Reading a nanobody interface through its mutations

The surface this nanobody covered was part helix and part loop: side chains from two helical stretches, the loops beside them, and the tail of the chain. It belonged to a helix-turn-helix (HTH) containing protein from Cyanophyceae. Every structure here was predicted, and every binding outcome was inferred from those predictions rather than measured.

Target sequence: MMKTSKPQQTQATVLKQIRETLSLTQFEFAAKTGISLSTIQRAESGQREPNLSYEQWKKFTSIARQAGFDPEKLPDRLSEKVAI

Starting nanobody, 121 residues: QVQLQESGGGLVQAGGSLRLSCAASGRTFSLLTMGWFRQAPGTEREFVAAILLRSGSTYYADSVKGRFTISIDKAKNTVYLQMNSLKPEDTAVYYCAASRSGLLREGEKYWGQGTQVTVSS

The two are predicted to dock like this:
């Protein structure tokens, strides 16, 4: 394996990028989506992929659209890092 | 539609500093992200820095962390790139970008015309 540098672009988990794009705290994001604070914290740190209920998904995708994210183009895992 | 106008480029000696400005005009109320890209001859345009307009959260390429600072004056719809400790490898045309998405690399972007930064040794 050749030595390769990691990508130089800014990265954060997609959940964190969506939340910060709208300037929501983790508490506010939890309130708007119904996702528990601990689940948001673990997902944003990349430690755990959240399991969302149908209702939580609907609220989450509404928030994602407000942040200009297309829910159909989101990565398969919300805990995954994406470049800005 | 949004128009972006960069300024502040020029010639500077290595170790020096420059501050780039990017003024946004037009329908700016829906913008969520602004940032800077750069392109040296013979290379692809590369990400430099971005700021999320509502939260003020900033993001930087690894090559510029600690040397460059992005900031915004919301009243003037103007984003700044303070470039310190400049190196010859920072020589490039710097482009301002803006987006209605939290992702600058995807979706529709608005671009300025670019401003040349040349760092001499």
């Amino acid at each position: 394996m050749m030595k390769t540098s990691k990508p130089q672009q800014t990265q954060a988990t997609v959940l964190k990028q969506i939340r910060e794009t709208l300037s929501l705290t983790q508490f506010e994001f939890a309130a708007k989506t119904g996702i528990s604070l601990s689940t948001i914290q673990r997902a944003e740190s990349g430690q755990r992929e959240p399991n969302l209920s149908y209702e939580q998904w609907k609220k989450f995708t509404s928030i994602a659209r407000q942040a200009g994210f297309d829910p159909e183009k989101l990565p398969d895992r919300l805990s995954e890092k994406v470049a800005i | 539609q949004v128009q972006l106008q960069e300024s502040g480029g020029g010639l500077v000696q290595a170790g020096g500093s420059l501050r780039l400005s990017c003024a946004a005009s037009g329908r700016t109320f829906s913008l969520l992200t602004m940032g800077w890209f750069r392109q040296a001859p013979g290379t692809e345009r590369e990400f430099v820095a971005a700021i999320l307009l509502r939260s003020g959260s900033t993001y930087y390429a690894d090559s510029v962390k600690g040397r460059f600072t992005i900031s915004i004056d919301k009243a003037k719809n103007t984003v700044y790139l303070q470039m310190n400790s400049l190196k010859p490898e920072d020589t490039a045309v710097y482009y301002c970008a803006a987006s209605r998405s939290g992702l600058l690399r995807e979706g529709e972007k608005y671009w300025g015309q670019g401003t040349q930064v040349t760092v001499s040794s």

Residues are numbered sequentially along each chain, not by an antibody scheme. At the start, the binder's CDR1 loop rested on target T21 and A67, CDR2 lay against the region around target E20, and CDR3 ran along target A67 to F69. Several binder side chains gathered around the target's terminal I84. Each mutant was built from and compared with the best design so far, called the parent. All mutations were in the binder.

L32Y, in CDR1, left the nanobody a far weaker predicted binder. The leucine had sat against target T21 and A67, small helical residues that suit a compact nonpolar partner. With tyrosine, the nanobody could not be placed reliably on the target, perhaps because the rigid ring needed more room. The parent stayed.

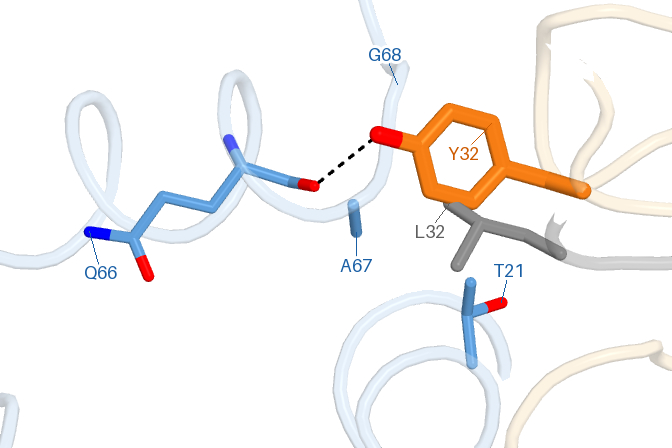
L32Y near target T21 and A67, with the old side chain in gray, the new one in orange and target residues in blue. Only one of the repeated predictions is pictured each time, with dashes for its possible hydrogen bonds; only those that persist from model to model count as bonds in the text.

The S57N and G102L mutant was set against the parent, and its predicted binding was far inferior. In CDR2, S57 had hydrogen bonded to target E20, while G102 in CDR3 had made a backbone hydrogen bond with the backbone of target A67. No dependable complex emerged. Glycine lets backbones approach closely, so leucine may have been in the way, but either mutation could have been responsible.

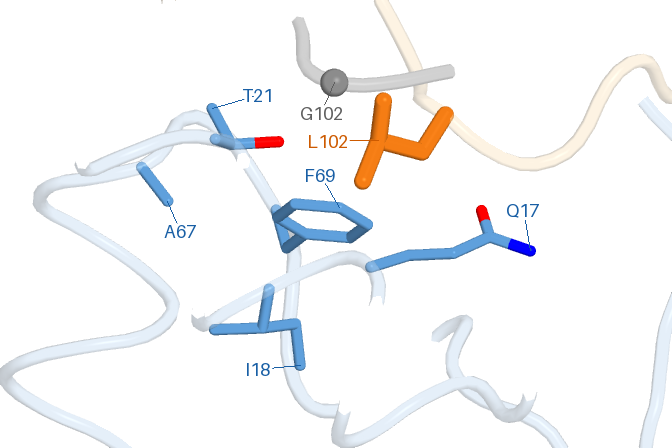
G102L among target Q17, I18, T21, A67 and F69.

R54Y, in CDR2, produced much looser modelled binding than the parent. The arginine had leaned on target L22, and the mutant had no well-defined position on the target. Arginine's flexible stem can bend along a nonpolar neighbor in a way that a tyrosine ring perhaps could not.

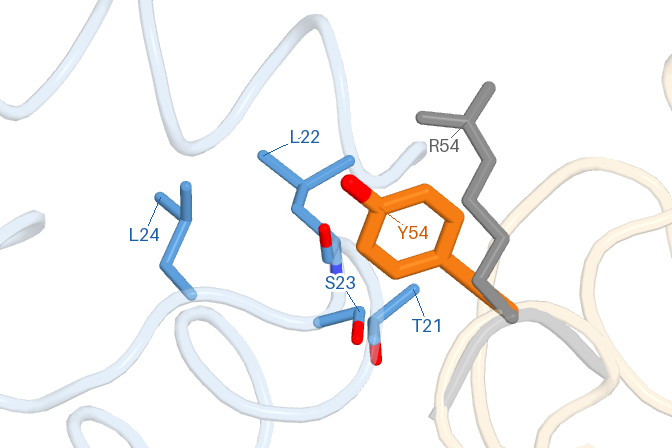
R54Y overlaid on the parent's pose, beside target T21 through L24.

Y59S with G102S made for a far weaker binder in the prediction. The CDR2 tyrosine had lain against target A12 and I84, and serine has little surface to offer in its place. The other mutation added a side chain where the binder's backbone met target A67. The resulting complex was too uncertain to interpret, and both mutations were dropped.

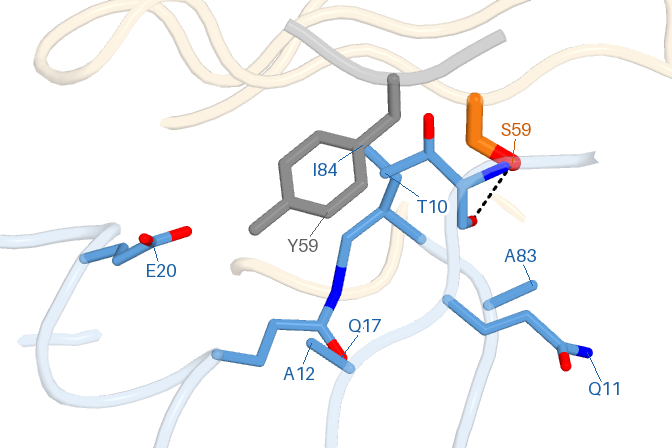
Y59S with target A12, E20, I84 and their neighbors.

Set against the parent, the T58Q and L103N mutant showed superior predicted binding. In CDR2, T58 had made no consistent contact, whereas the longer glutamine just reached target K6 and Q9, in the polar N-terminal loop. In CDR3, L103 had touched target F69 and I84, and asparagine kept only F69. Binder R105 also lost its backbone hydrogen bond with target I84. Reaching the N-terminal loop may have helped, but these contacts did not clearly explain the gain or assign it to either mutation. Both were carried forward in the new parent.

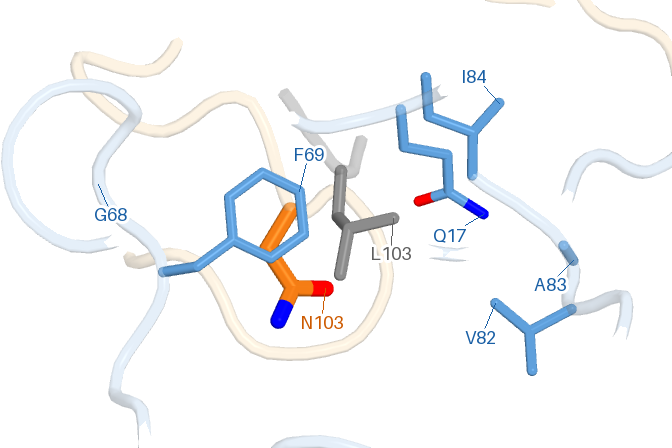
L103N near target Q17, F69 and I84.

G56R and Y59F, both in CDR2, produced much looser computed binding than this new parent. G56 had grazed target K6, and arginine found no lasting partner. Y59 had contacted target Q9, Q11, A12 and I84, while phenylalanine touched T10 and I84. Next door, binder Y60 lost its contact with target Q8 and its backbone hydrogen bond with Q9. The pair seemed to disturb the hold on the N-terminal loop and was not kept.

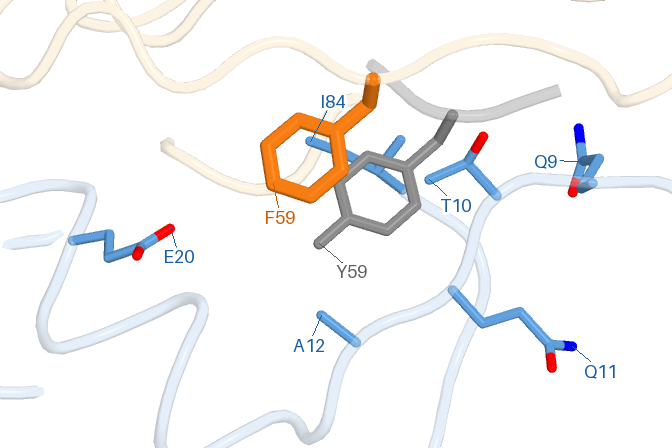
Y59F beside target Q9 through A12, E20 and I84.

Q58T with R105L left a far weaker predicted binder. The first mutation withdrew the glutamine that brushed target K6 and Q9. The second replaced a CDR3 arginine resting on target A83, near the end of the chain, where a positive charge could plausibly be useful. The mutant gave no trustworthy arrangement from which to separate their effects.

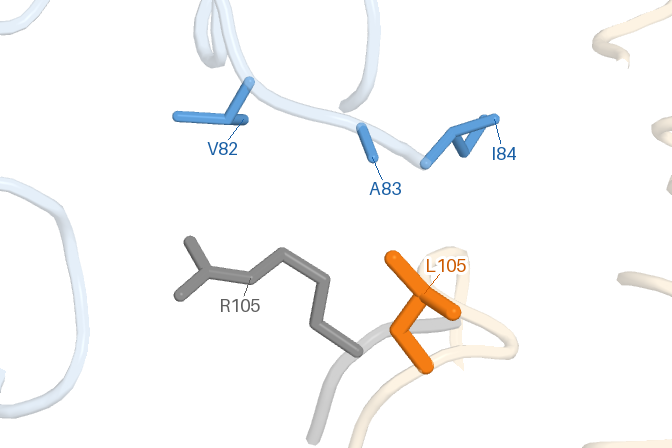
R105L overlaid on the parent's pose, with target V82, A83 and I84.

The L32W and S101L mutant was compared with the parent, and its modelled binding was far inferior. L32 had fitted against target T21 and A67, and S101 in CDR3 had hydrogen bonded to the backbone of target G68. Tryptophan added considerable bulk, and leucine removed the serine hydroxyl. Either might explain why the nanobody no longer settled convincingly on the target.

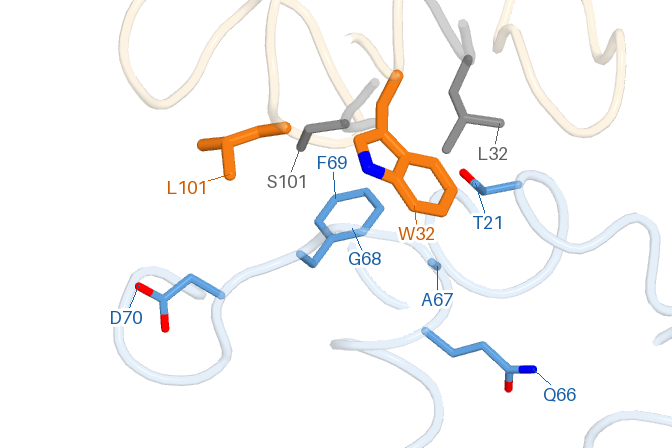
L32W and S101L with target T21 and Q66 through D70.

S55F and Y59F together produced much looser predicted binding. S55, in CDR2, had hydrogen bonded to the backbone of target E20, nestled against E20 and S23, and bonded through its own backbone to target K6. Y59 had bridged the target's N-terminal loop and I84. Both positions lost a hydroxyl, and the mutant's placement was unreliable. Y59F had again appeared only in company, so its own cost stayed unknown.

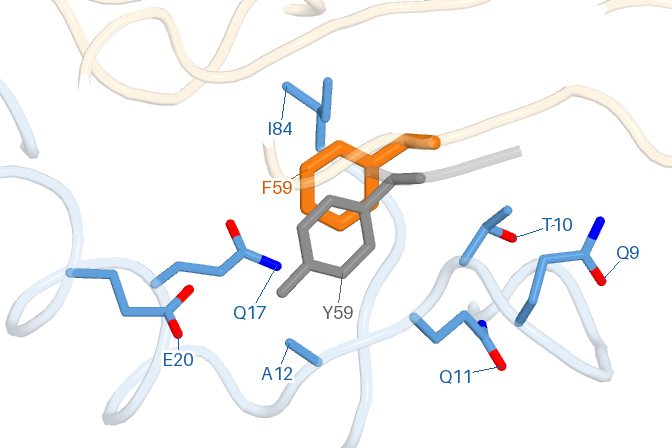
Y59F among target Q9 through A12, Q17, E20 and I84.

L104I, in CDR3, left the nanobody a stronger predicted binder. Leucine had only skimmed target I84, whereas isoleucine packed against it. The two are the same size, so moving the branch closer to the backbone probably gave a better nonpolar fit. Elsewhere, binder S57 gained packing against target E20, while binder L52 lost target I84 and binder Y59 lost target Q11. L104I joined T58Q and L103N in the parent.

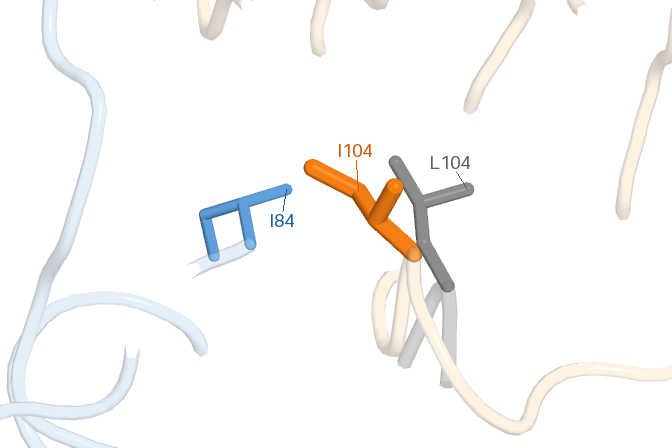
L104I beside target I84.

G102L alone was set against the updated parent, and its computed binding was far inferior. The glycine's backbone had bonded to that of target A67, and with leucine no credible complex formed. This showed that G102L could do the damage without S57N, probably by crowding a close approach to the target's helices.

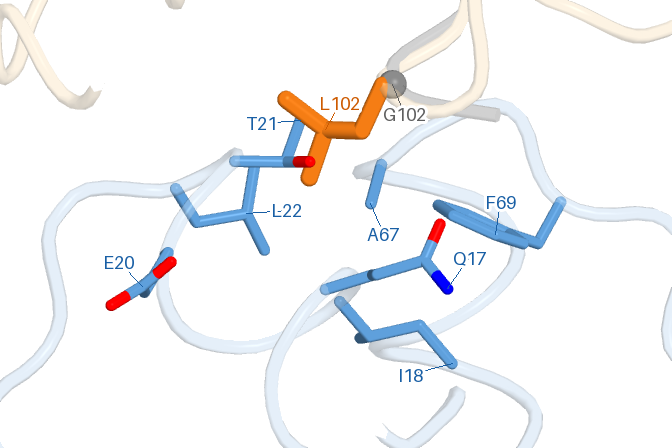
G102L overlaid on the parent's pose, near target I18, T21, A67 and F69.

N103Q with I104F produced much looser modelled binding. N103 had rested on target F69, and I104 on target I84. Each mutation kept the broad character of its side chain, polar or nonpolar, while enlarging it. The binding geometry became uncertain, suggesting that at least one of these CDR3 positions was sensitive to size or shape.

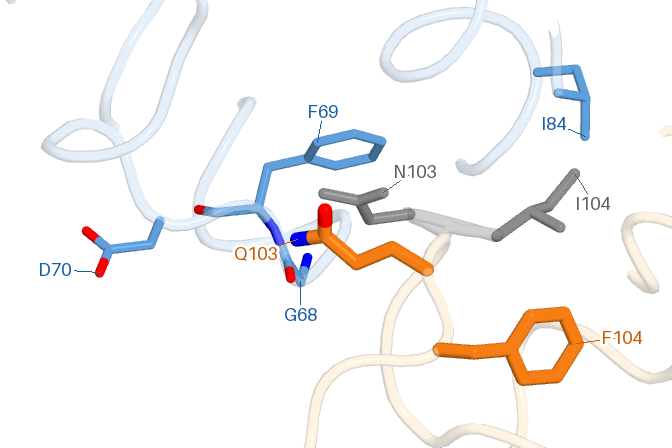
N103Q and I104F overlaid on the parent's pose, with target G68, F69, D70 and I84.

N103L, a return to the starting residue, left a far weaker predicted binder. Leucine still touched target F69, and the changes came elsewhere. Binder R105 gained contact with target I84, but framework F47 lost it, and binder S57 stopped packing against target E20. Leucine might look the more natural partner for a phenylalanine, yet in this parent asparagine was favored, possibly because it helped seat the rest of the interface.

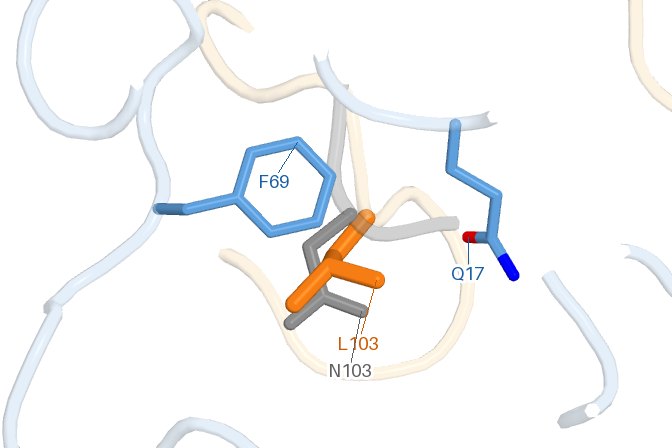
N103L with target Q17 and F69.

Compared with the parent, the G102F mutant showed far inferior predicted binding. A large ring now occupied the position whose backbone had bonded to target A67, and the nanobody found no clear resting place. As with leucine, a lack of room was a likely reason.

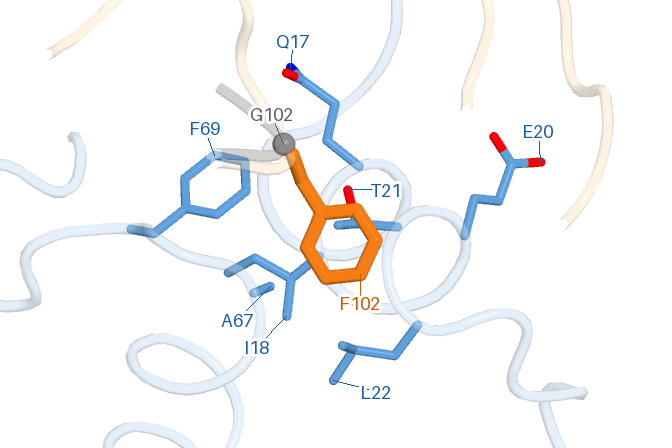
G102F overlaid on the parent's pose, among target Q17, I18, T21, A67 and F69.

F29S with Q58T produced looser computed binding than the parent. Position 29, in CDR1, had no regular contact with the target before or after. In this parent, Q58 made a backbone-to-backbone hydrogen bond with target Q9, which threonine reduced to a glancing touch, and binder S55 lost its bond to target K6. That suggested a side chain could influence how backbones paired, although an indirect effect of F29S could not be excluded.

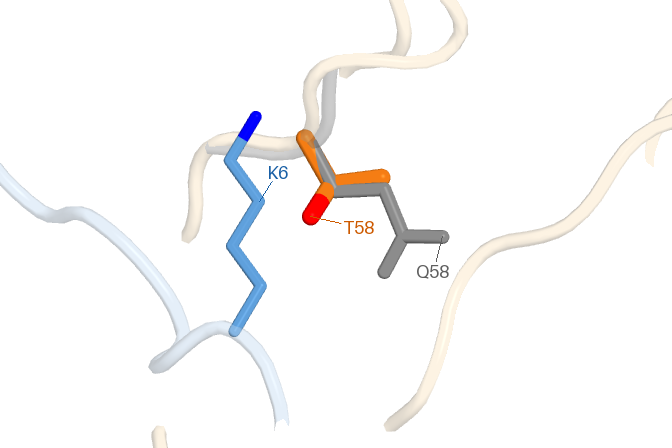
Q58T with target K6.

S55V left the nanobody a much weaker binder in the prediction. Valine still lay against target E20 and S23, but the hydrogen bonds to target K6 and the E20 backbone were gone, as was the packing of binder S57 against E20. Nonpolar contact apparently could not replace serine's polar links.

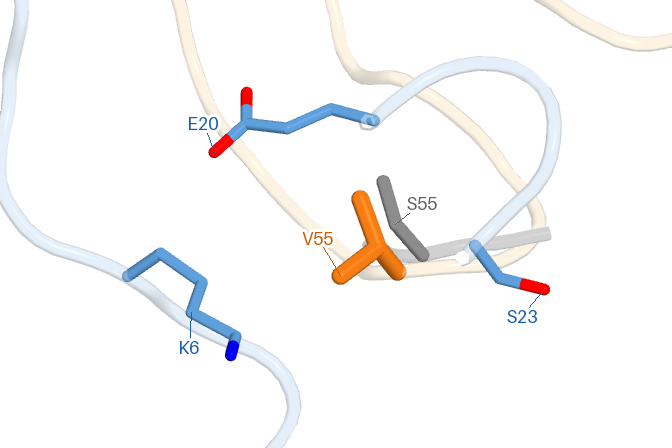
S55V near target K6, E20 and S23.

The G102A mutant was set against the parent, and its modelled binding was far inferior. Adding just a methyl group at the backbone contact with target A67 was enough to leave the complex unresolved. Either there was no space for any side chain, or CDR3 needed a backbone shape that glycine adopts most easily.

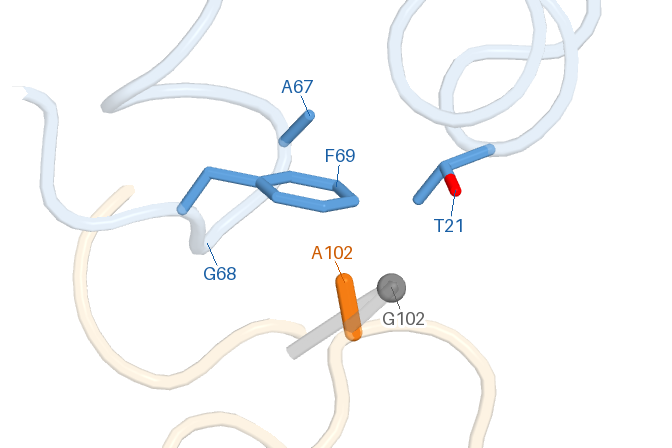
G102A beside target T21, A67, G68 and F69.

S55I produced looser predicted binding than the parent. Like valine, isoleucine kept the contacts with target E20 and S23 and lost serine's hydrogen bonds. Binder S57 again stopped packing against target E20, and binder Q58 lost its backbone bond with target Q9. This also pointed to a need for serine's polarity, though the contacts did not explain why the penalty was milder than with valine.

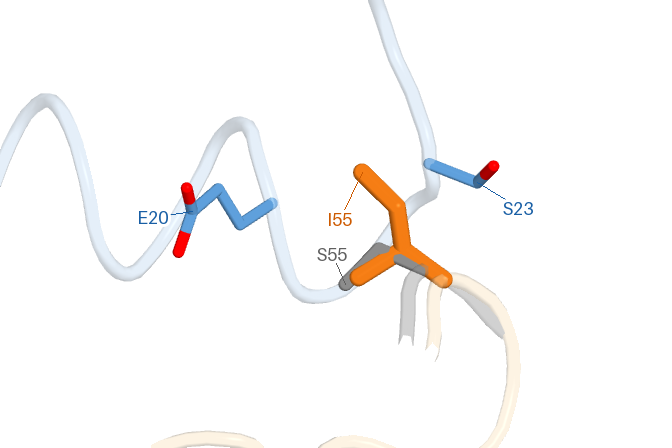
S55I with target E20 and S23.

F29S with S101R left a far weaker predicted binder. Position 29 again stayed out of the interface. Arginine preserved the hydrogen bond to the backbone of target G68 but lost serine's snug contact there. Binder F47 and I104 both let go of target I84, while binder R105 gained it. The long side chain may have shifted CDR3, but F29S was never tried alone, so the blame could not be divided.

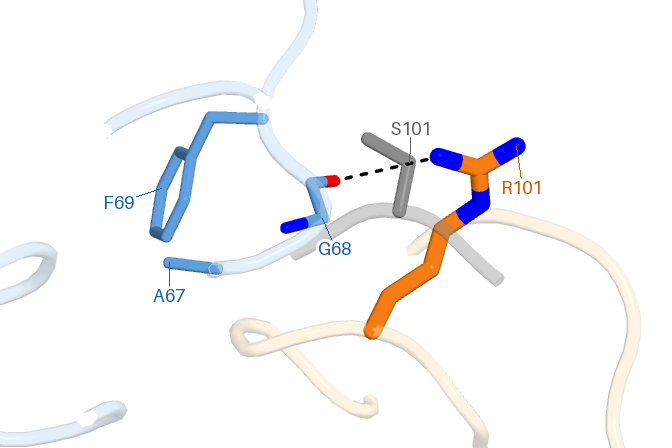
S101R beside target A67, G68 and F69.

The best design overall carried T58Q, L103N and L104I. Its predicted binding was far better than that of the starting nanobody, and its interface was modelled with confidence.

Final sequence: QVQLQESGGGLVQAGGSLRLSCAASGRTFSLLTMGWFRQAPGTEREFVAAILLRSGSQYYADSVKGRFTISIDKAKNTVYLQMNSLKPEDTAVYYCAASRSGNIREGEKYWGQGTQVTVSS

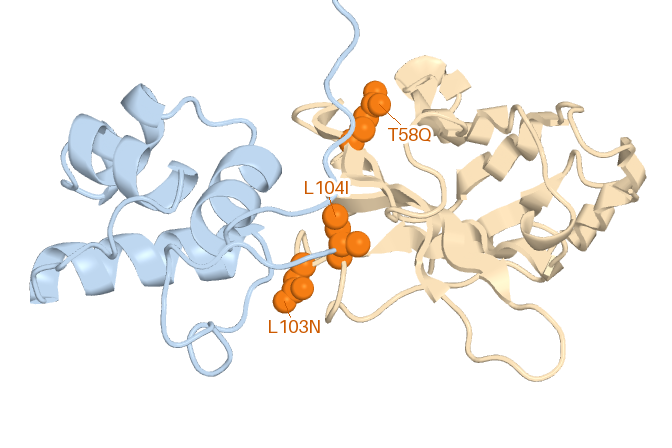
The final complex, with the target in pale blue, the binder in pale orange and the side chains of T58Q, L103N and L104I as orange spheres.

Against this target, the predictions favored a CDR3 that fitted closely along target A67 to F69. Glycine at binder position 102 was the clearest preference, since alanine, leucine and phenylalanine each fared badly alone. Around it, the favored design had a small serine at 101 bonding to the backbone of target G68, and asparagine rather than leucine at 103. Target I84 was best served by nonpolar surfaces from binder F47, Y59 and an isoleucine at 104, with binder R105 bonding to the backbone of target A83.

On the CDR2 side, the predictions favored hydroxyl-bearing residues around target E20, where binder S55, S57 and Y59 all made hydrogen bonds, along with R54 against target L22. Binder Q58 and Y60 paired with the backbone of target Q9, and framework D62, K65, G66 and F68 held target Q8 and T10, although the framework was never varied. The changes to avoid, by these predictions, were a side chain at 102, nonpolar replacements for S55, and aromatic rings in place of L32 or R54. Well-fitted shapes and preserved hydrogen bonds were expected to bind better than added hydrophobic bulk.